Nanobody design against a bacterial acylphosphatase

The target is a bacterial acylphosphatase, a small enzyme that hydrolyses acyl phosphates. The site is a helical face with its adjoining loops, largely nonpolar with a few charged residues. All structures and outcomes here come from prediction rather than experiment.

Target sequence: MKRFRCYFSGRVQGVGFRFYVERAALGFPGLTGFVRNLADGRVEVVAEAEGPVLDAFLEALRGGDLGRNVRRLEVLEEKATGAFADFRITF

Starting nanobody: QVQLVESGGGLVQVGGSLRLSCVVSGSRSNLKFMGWYRQAPGKRREMVADILGEKSKLYAGSVKGRFTISRDNAKKTSYLQMNNVKPEDTGVYYCRLFDGGWYWGQGTQVTVSS

Numbering is sequential along each chain, without an antibody scheme. Replacements are always in the binder, and each candidate is made from and compared with the incumbent, the best design so far.

The first replacement is F33Y, in CDR1, and predicted binding worsens. The binder's Phe33 lies against the target's Phe28, Ala56, Glu59 and Ala60. Tyrosine keeps these contacts and adds a hydrogen bond to Glu59, which perhaps does not repay the cost of taking a hydroxyl out of water.

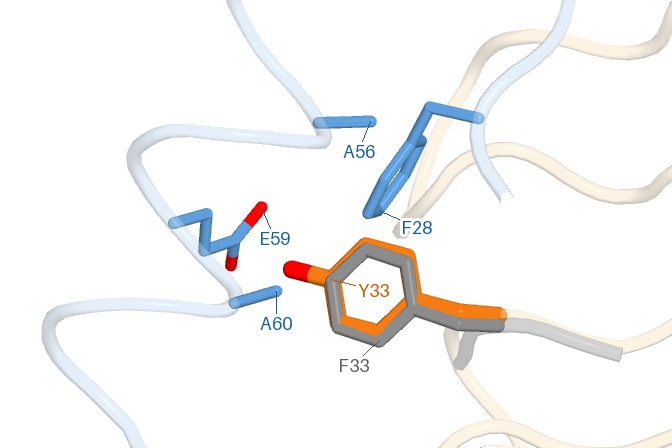
F33Y beside target Phe28, Ala56, Glu59 and Ala60, with the old side chain gray, the new one orange and target residues blue. The close-ups each come from a single predicted structure, whose polar contacts are dashed; the text goes by what most predictions agree on, which may be fewer bonds.

Introducing L52K into CDR2 sharply lowers predicted affinity. The binder's Leu52 covers the target's Pro52, Val53 and Ala56, whereas the lysine candidate cannot be placed reliably. A charge is probably a poor substitute for leucine on this nonpolar patch.

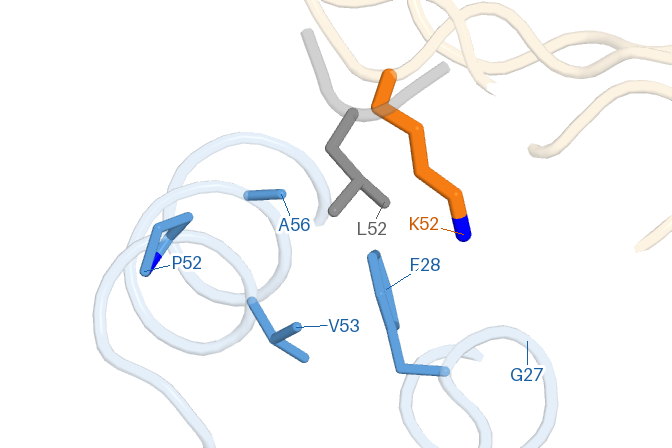
L52K with target Gly27, Phe28, Pro52, Val53 and Ala56.

With S56T in CDR2, the binder is predicted to outperform the incumbent. Serine has no consistent contact, while threonine, larger by a methyl group, grazes the target's Pro52. The binder's Leu52 meanwhile loses the target's Val53 and Ala56, so the contacts do not readily explain the gain. S56T is carried forward.

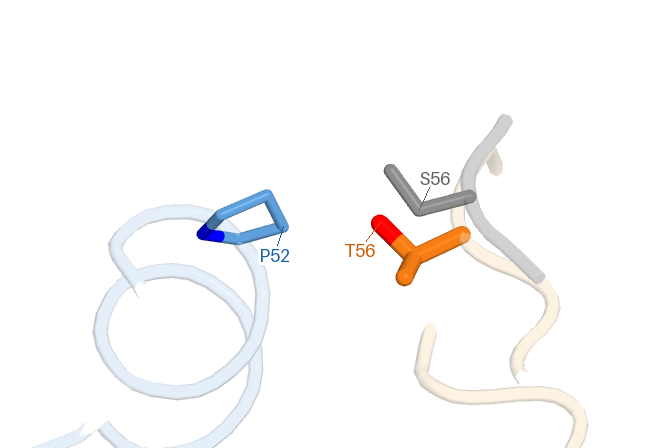
S56T with target Pro52.

Introduced together, N30S in CDR1 and W102F in CDR3 produce a large loss in modelled binding, with no dependable pose. The binder's Asn30 has no regular contact, but its Trp102 rests on the target's Gly27 and Phe28 and hydrogen-bonds to the backbone of Arg23 and Ala24. Phenylalanine lacks the indole NH, making W102F the likelier cause, though the pair does not isolate it.

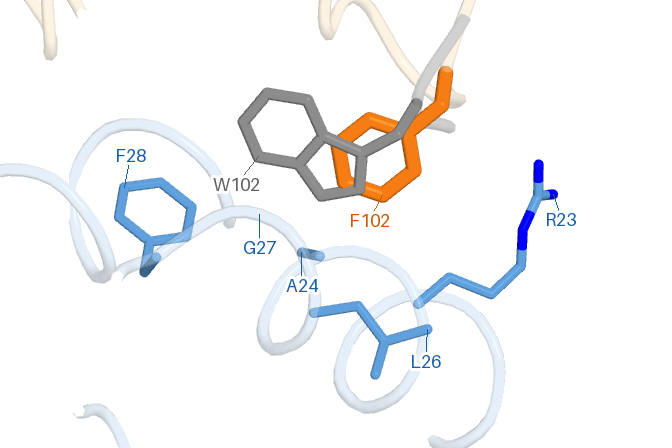
W102F with target Arg23, Ala24, Leu26, Gly27 and Phe28.

With G100N in CDR3, the binder is expected to bind more tightly. Glycine only brushes the target's Tyr20 and Arg23. Asparagine lies against the target's Asp65, hydrogen-bonds to its side chain and backbone, and bonds to Arg23 through its own backbone. These polar links apparently outweigh losses elsewhere: binder Leu58 leaves target Pro29, binder Phe98 leaves target Tyr20, and Trp102 gives up its bond to Arg23. G100N is kept.

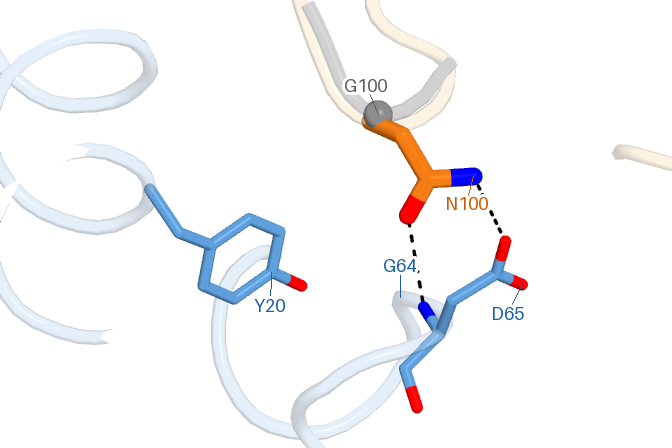
G100N with target Tyr20, Gly64 and Asp65.

The next candidate combines F98L and W102H in CDR3, and predicted binding worsens greatly. In the incumbent, Phe98 covers the target's Ala24 and Ala60, while Trp102 covers Gly27 and Phe28 and bonds to the Ala24 backbone. The candidate has no trustworthy pose. Both new side chains are smaller, so lost surface is a plausible cause, but neither can be singled out.

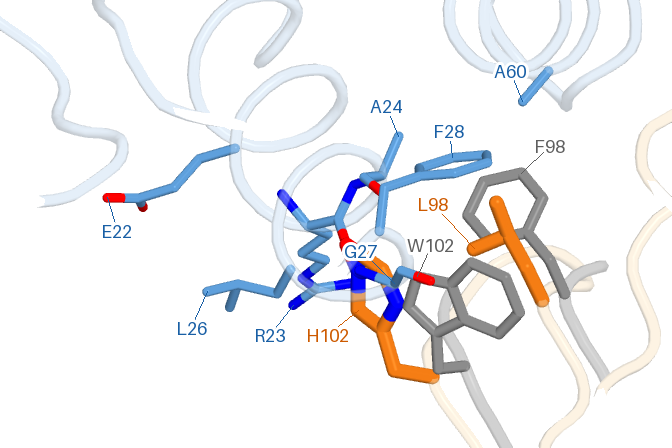
W102H and F98L with target Glu22, Arg23, Ala24, Leu26, Gly27, Phe28 and Ala60.

Introducing N30S and W102F again, now alongside Asn100, steeply lowers computed affinity, and the pose is again uncertain. The binder's Asn30 still has no steady partner, so the added bonds at position 100 seem unable to make up for losing the tryptophan's packing and its bond to the target's Ala24.

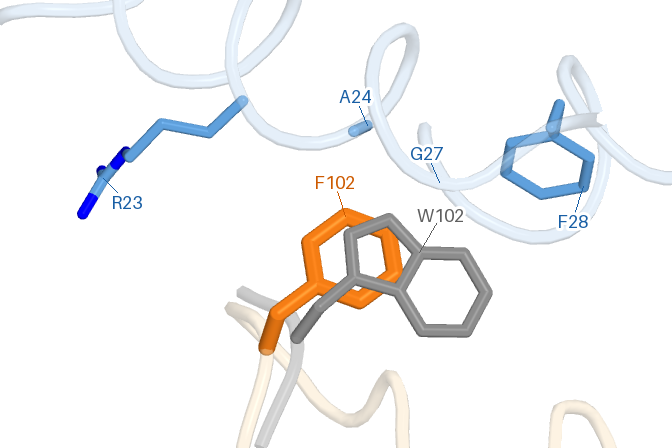
W102F with target Arg23, Ala24, Gly27 and Phe28.

With F33L and T56V in place, the binder is predicted to fall far short of the incumbent, and it finds no reliable position. Leucine removes the flat ring that spans the target's Phe28, Ala56, Glu59 and Ala60. Valine removes the hydroxyl of the binder's Thr56, which by now rests on the target's Pro52. Either could contribute.

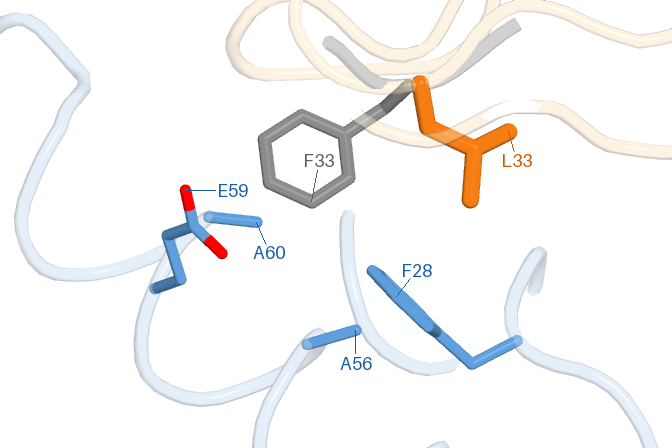
F33L with target Phe28, Ala56, Glu59 and Ala60, the variant overlaid on the earlier design's pose.

Introduced alone, W102I produces a large predicted loss in binding and leaves the pose unresolved. Isoleucine is hydrophobic, but offers neither a broad ring for the target's Gly27 and Phe28 nor a side-chain donor for the Ala24 backbone. This isolates position 102 and suggests that hydrophobicity alone is insufficient there.

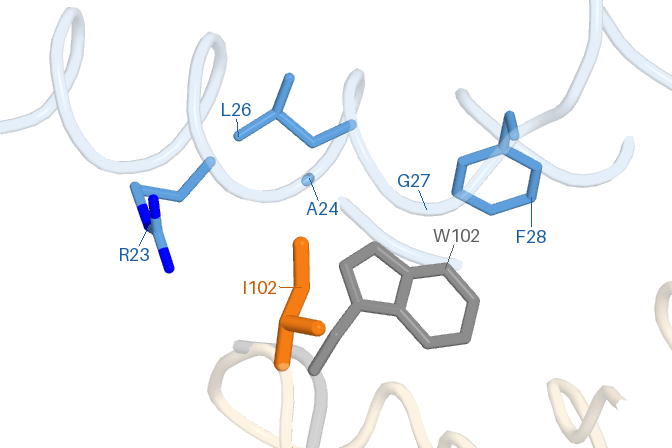
W102I with target Arg23, Ala24, Leu26, Gly27 and Phe28.

With E54K in CDR2 and F98W in CDR3, the modelled binder appears to bind more tightly. The binder's Glu54 sits near the like-charged target Glu59; lysine removes that likely repulsion, though it makes only glancing contact. Trp98 keeps the target's Ala24 and Ala60 and extends to Tyr20 and Arg23. Binder Leu58 also regains Pro29, and Trp102 its bond to the Arg23 backbone. Both replacements are carried forward, their separate contributions unknown.

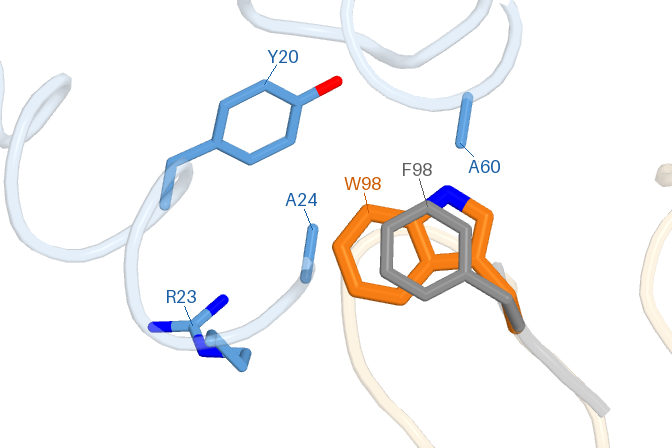
F98W with target Tyr20, Arg23, Ala24 and Ala60.

Next comes L52A, and predicted binding worsens considerably. The binder's Leu52 now leans on the target's Phe28, whereas alanine only skims the target's Ala56, and binder Leu58 comes away from Pro29. Together with the lysine result, this suggests that the position needs nonpolar bulk.

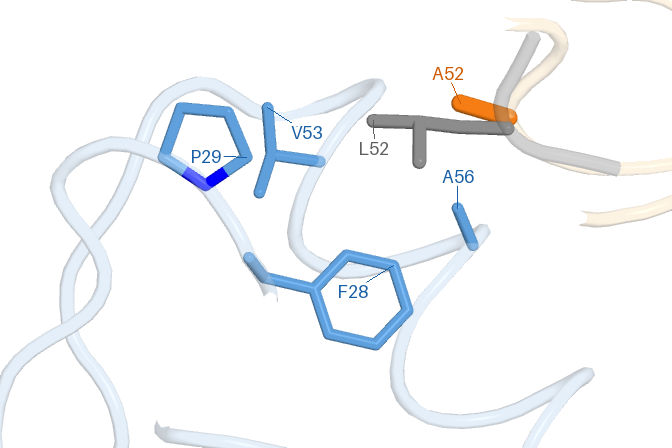
L52A with target Phe28, Pro29, Val53 and Ala56.

Introducing F33Y with N100Q lowers expected affinity. Tyr33 keeps the phenylalanine's packing and adds hydrogen bonds to the target's Glu59 and the backbone of Ala56 and Ala60. The longer Gln100 retains the bonds to Arg23 and the Asp65 backbone, but rests on the target's Gly64 instead of Asp65. F33Y is already unfavorable alone, so the effect of glutamine remains unclear.

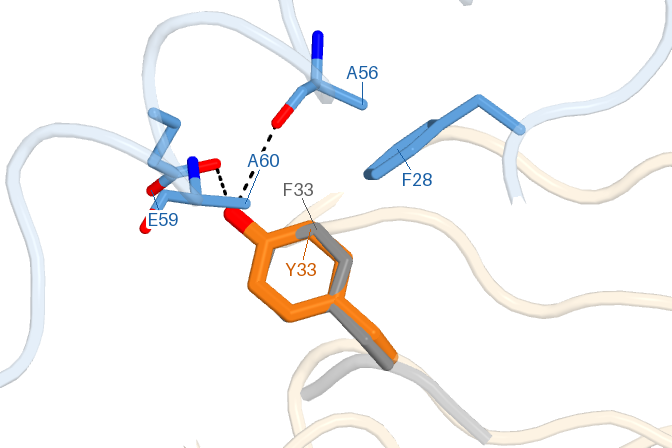
F33Y with target Phe28, Ala56, Glu59 and Ala60.

With F33K in place, the binder is predicted to underperform the incumbent by a wide margin. Lysine forms a salt bridge with the target's Glu59 and still lies along Ala56 and Ala60, but loses Phe28. Binder Leu52 gains the target's Val53, while Trp98 loses Arg23. As with tyrosine, a polar link to Glu59 seems worth less than a plain nonpolar ring.

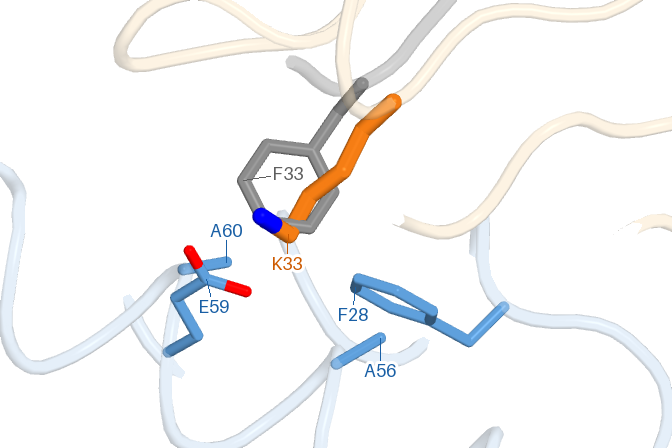
F33K with target Phe28, Ala56, Glu59 and Ala60.

Introduced into the incumbent, D50F in CDR2 and G101S in CDR3 produce a gain in computed binding. The binder's Asp50 hardly reaches the target's Pro29, while phenylalanine packs against both Phe28 and Pro29. Position 101 only grazes the target's Arg23, before and after. Binder Leu52 recovers the target's Pro52, Val53 and Ala56, although binder Arg96 loses its hydrogen bond to the Gly27 backbone. Exchanging a charge for a ring beside a nonpolar loop is the likelier explanation, but it is not isolated. Both replacements are kept.

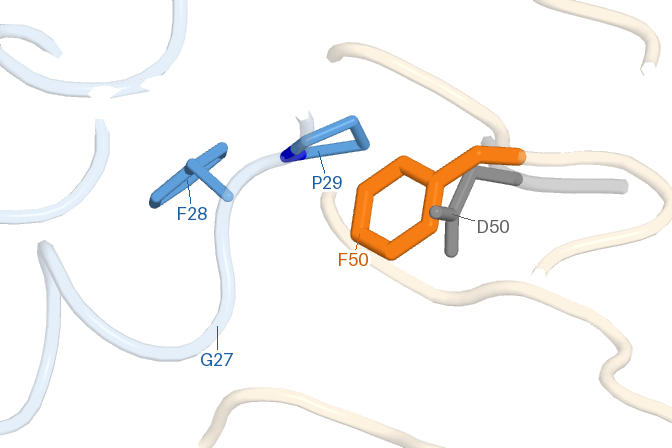
D50F with target Gly27, Phe28 and Pro29.

With F33V and W102V, the binder is expected to bind far less tightly, and no convincing pose emerges. Small branched side chains take the place of two rings that flank the target's Phe28, and the tryptophan's bonds to the Arg23 and Ala24 backbone are no longer possible. The result fits earlier losses at both positions without separating them.

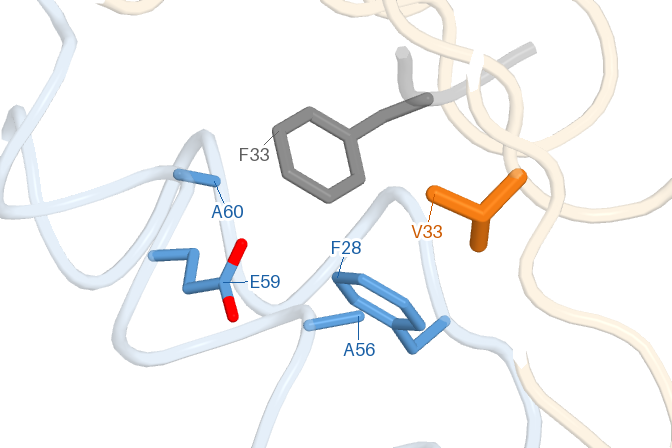
F33V with target Phe28, Ala56, Glu59 and Ala60.

The replacement L58F is in CDR2, and predicted binding worsens markedly. Leucine sits on the target's Pro29, while phenylalanine moves to the target's Glu50, Pro52 and Val53. Binder Tyr37 takes over Pro29, binder Phe50 trades Phe28 for the target's Pro52 and Ala56, and Phe33 loses Glu59 and Ala60. The larger ring seems to shift the interface at the expense of its central packing.

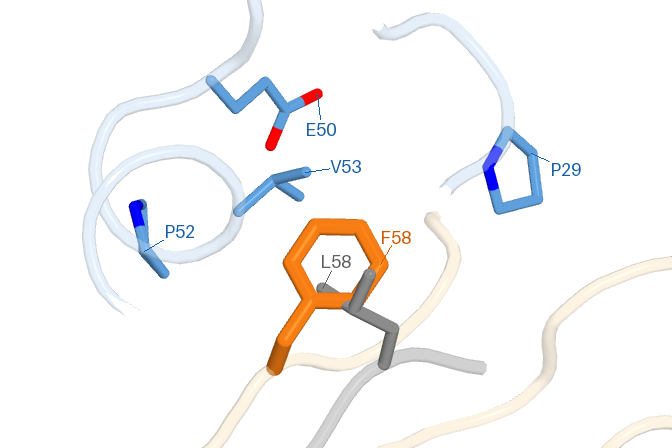
L58F with target Pro29, Glu50, Pro52 and Val53.

The best design overall carries D50F, E54K, S56T, F98W, G100N and G101S. It has a confidently modelled interface and is predicted to bind far better than the starting nanobody.

Final sequence: QVQLVESGGGLVQVGGSLRLSCVVSGSRSNLKFMGWYRQAPGKRREMVAFILGKKTKLYAGSVKGRFTISRDNAKKTSYLQMNNVKPEDTGVYYCRLWDNSWYWGQGTQVTVSS

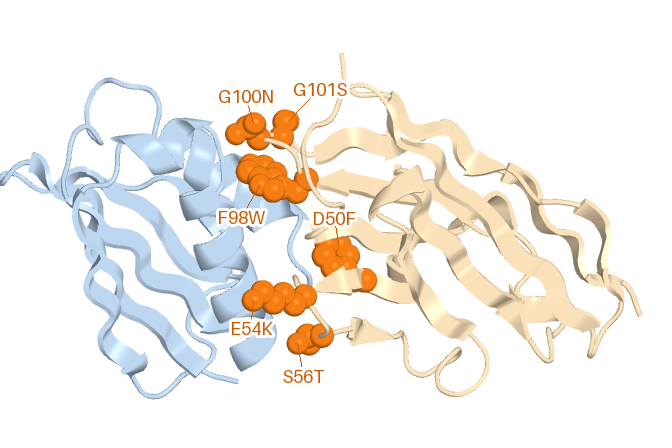
The final complex, with the target pale blue, the binder pale orange and side chains that differ from the start as orange spheres.

The predictions favor nonpolar coverage of the target's Phe28 and its surroundings. On the binder, that means phenylalanine at 33, leucine at 52 over the target's Pro52, Val53 and Ala56, leucine at 58 on Pro29, and tryptophan at 102, which both packs and bonds to the target backbone. Phe50 and Trp98 extend this coverage, though each is supported only as part of a pair. Polar contacts lie around it, with binder Asn100 engaging the target's Arg23 and Asp65, and binder Lys32 keeping its original salt bridge to Glu59. Threonine is preferred to serine at binder position 56. The predictions argue against shrinking the side chain at 52 or 102, enlarging Leu58 to phenylalanine, placing lysine at 33 or 52, or adding a hydroxyl to Phe33, even when the change brings a new hydrogen bond or salt bridge.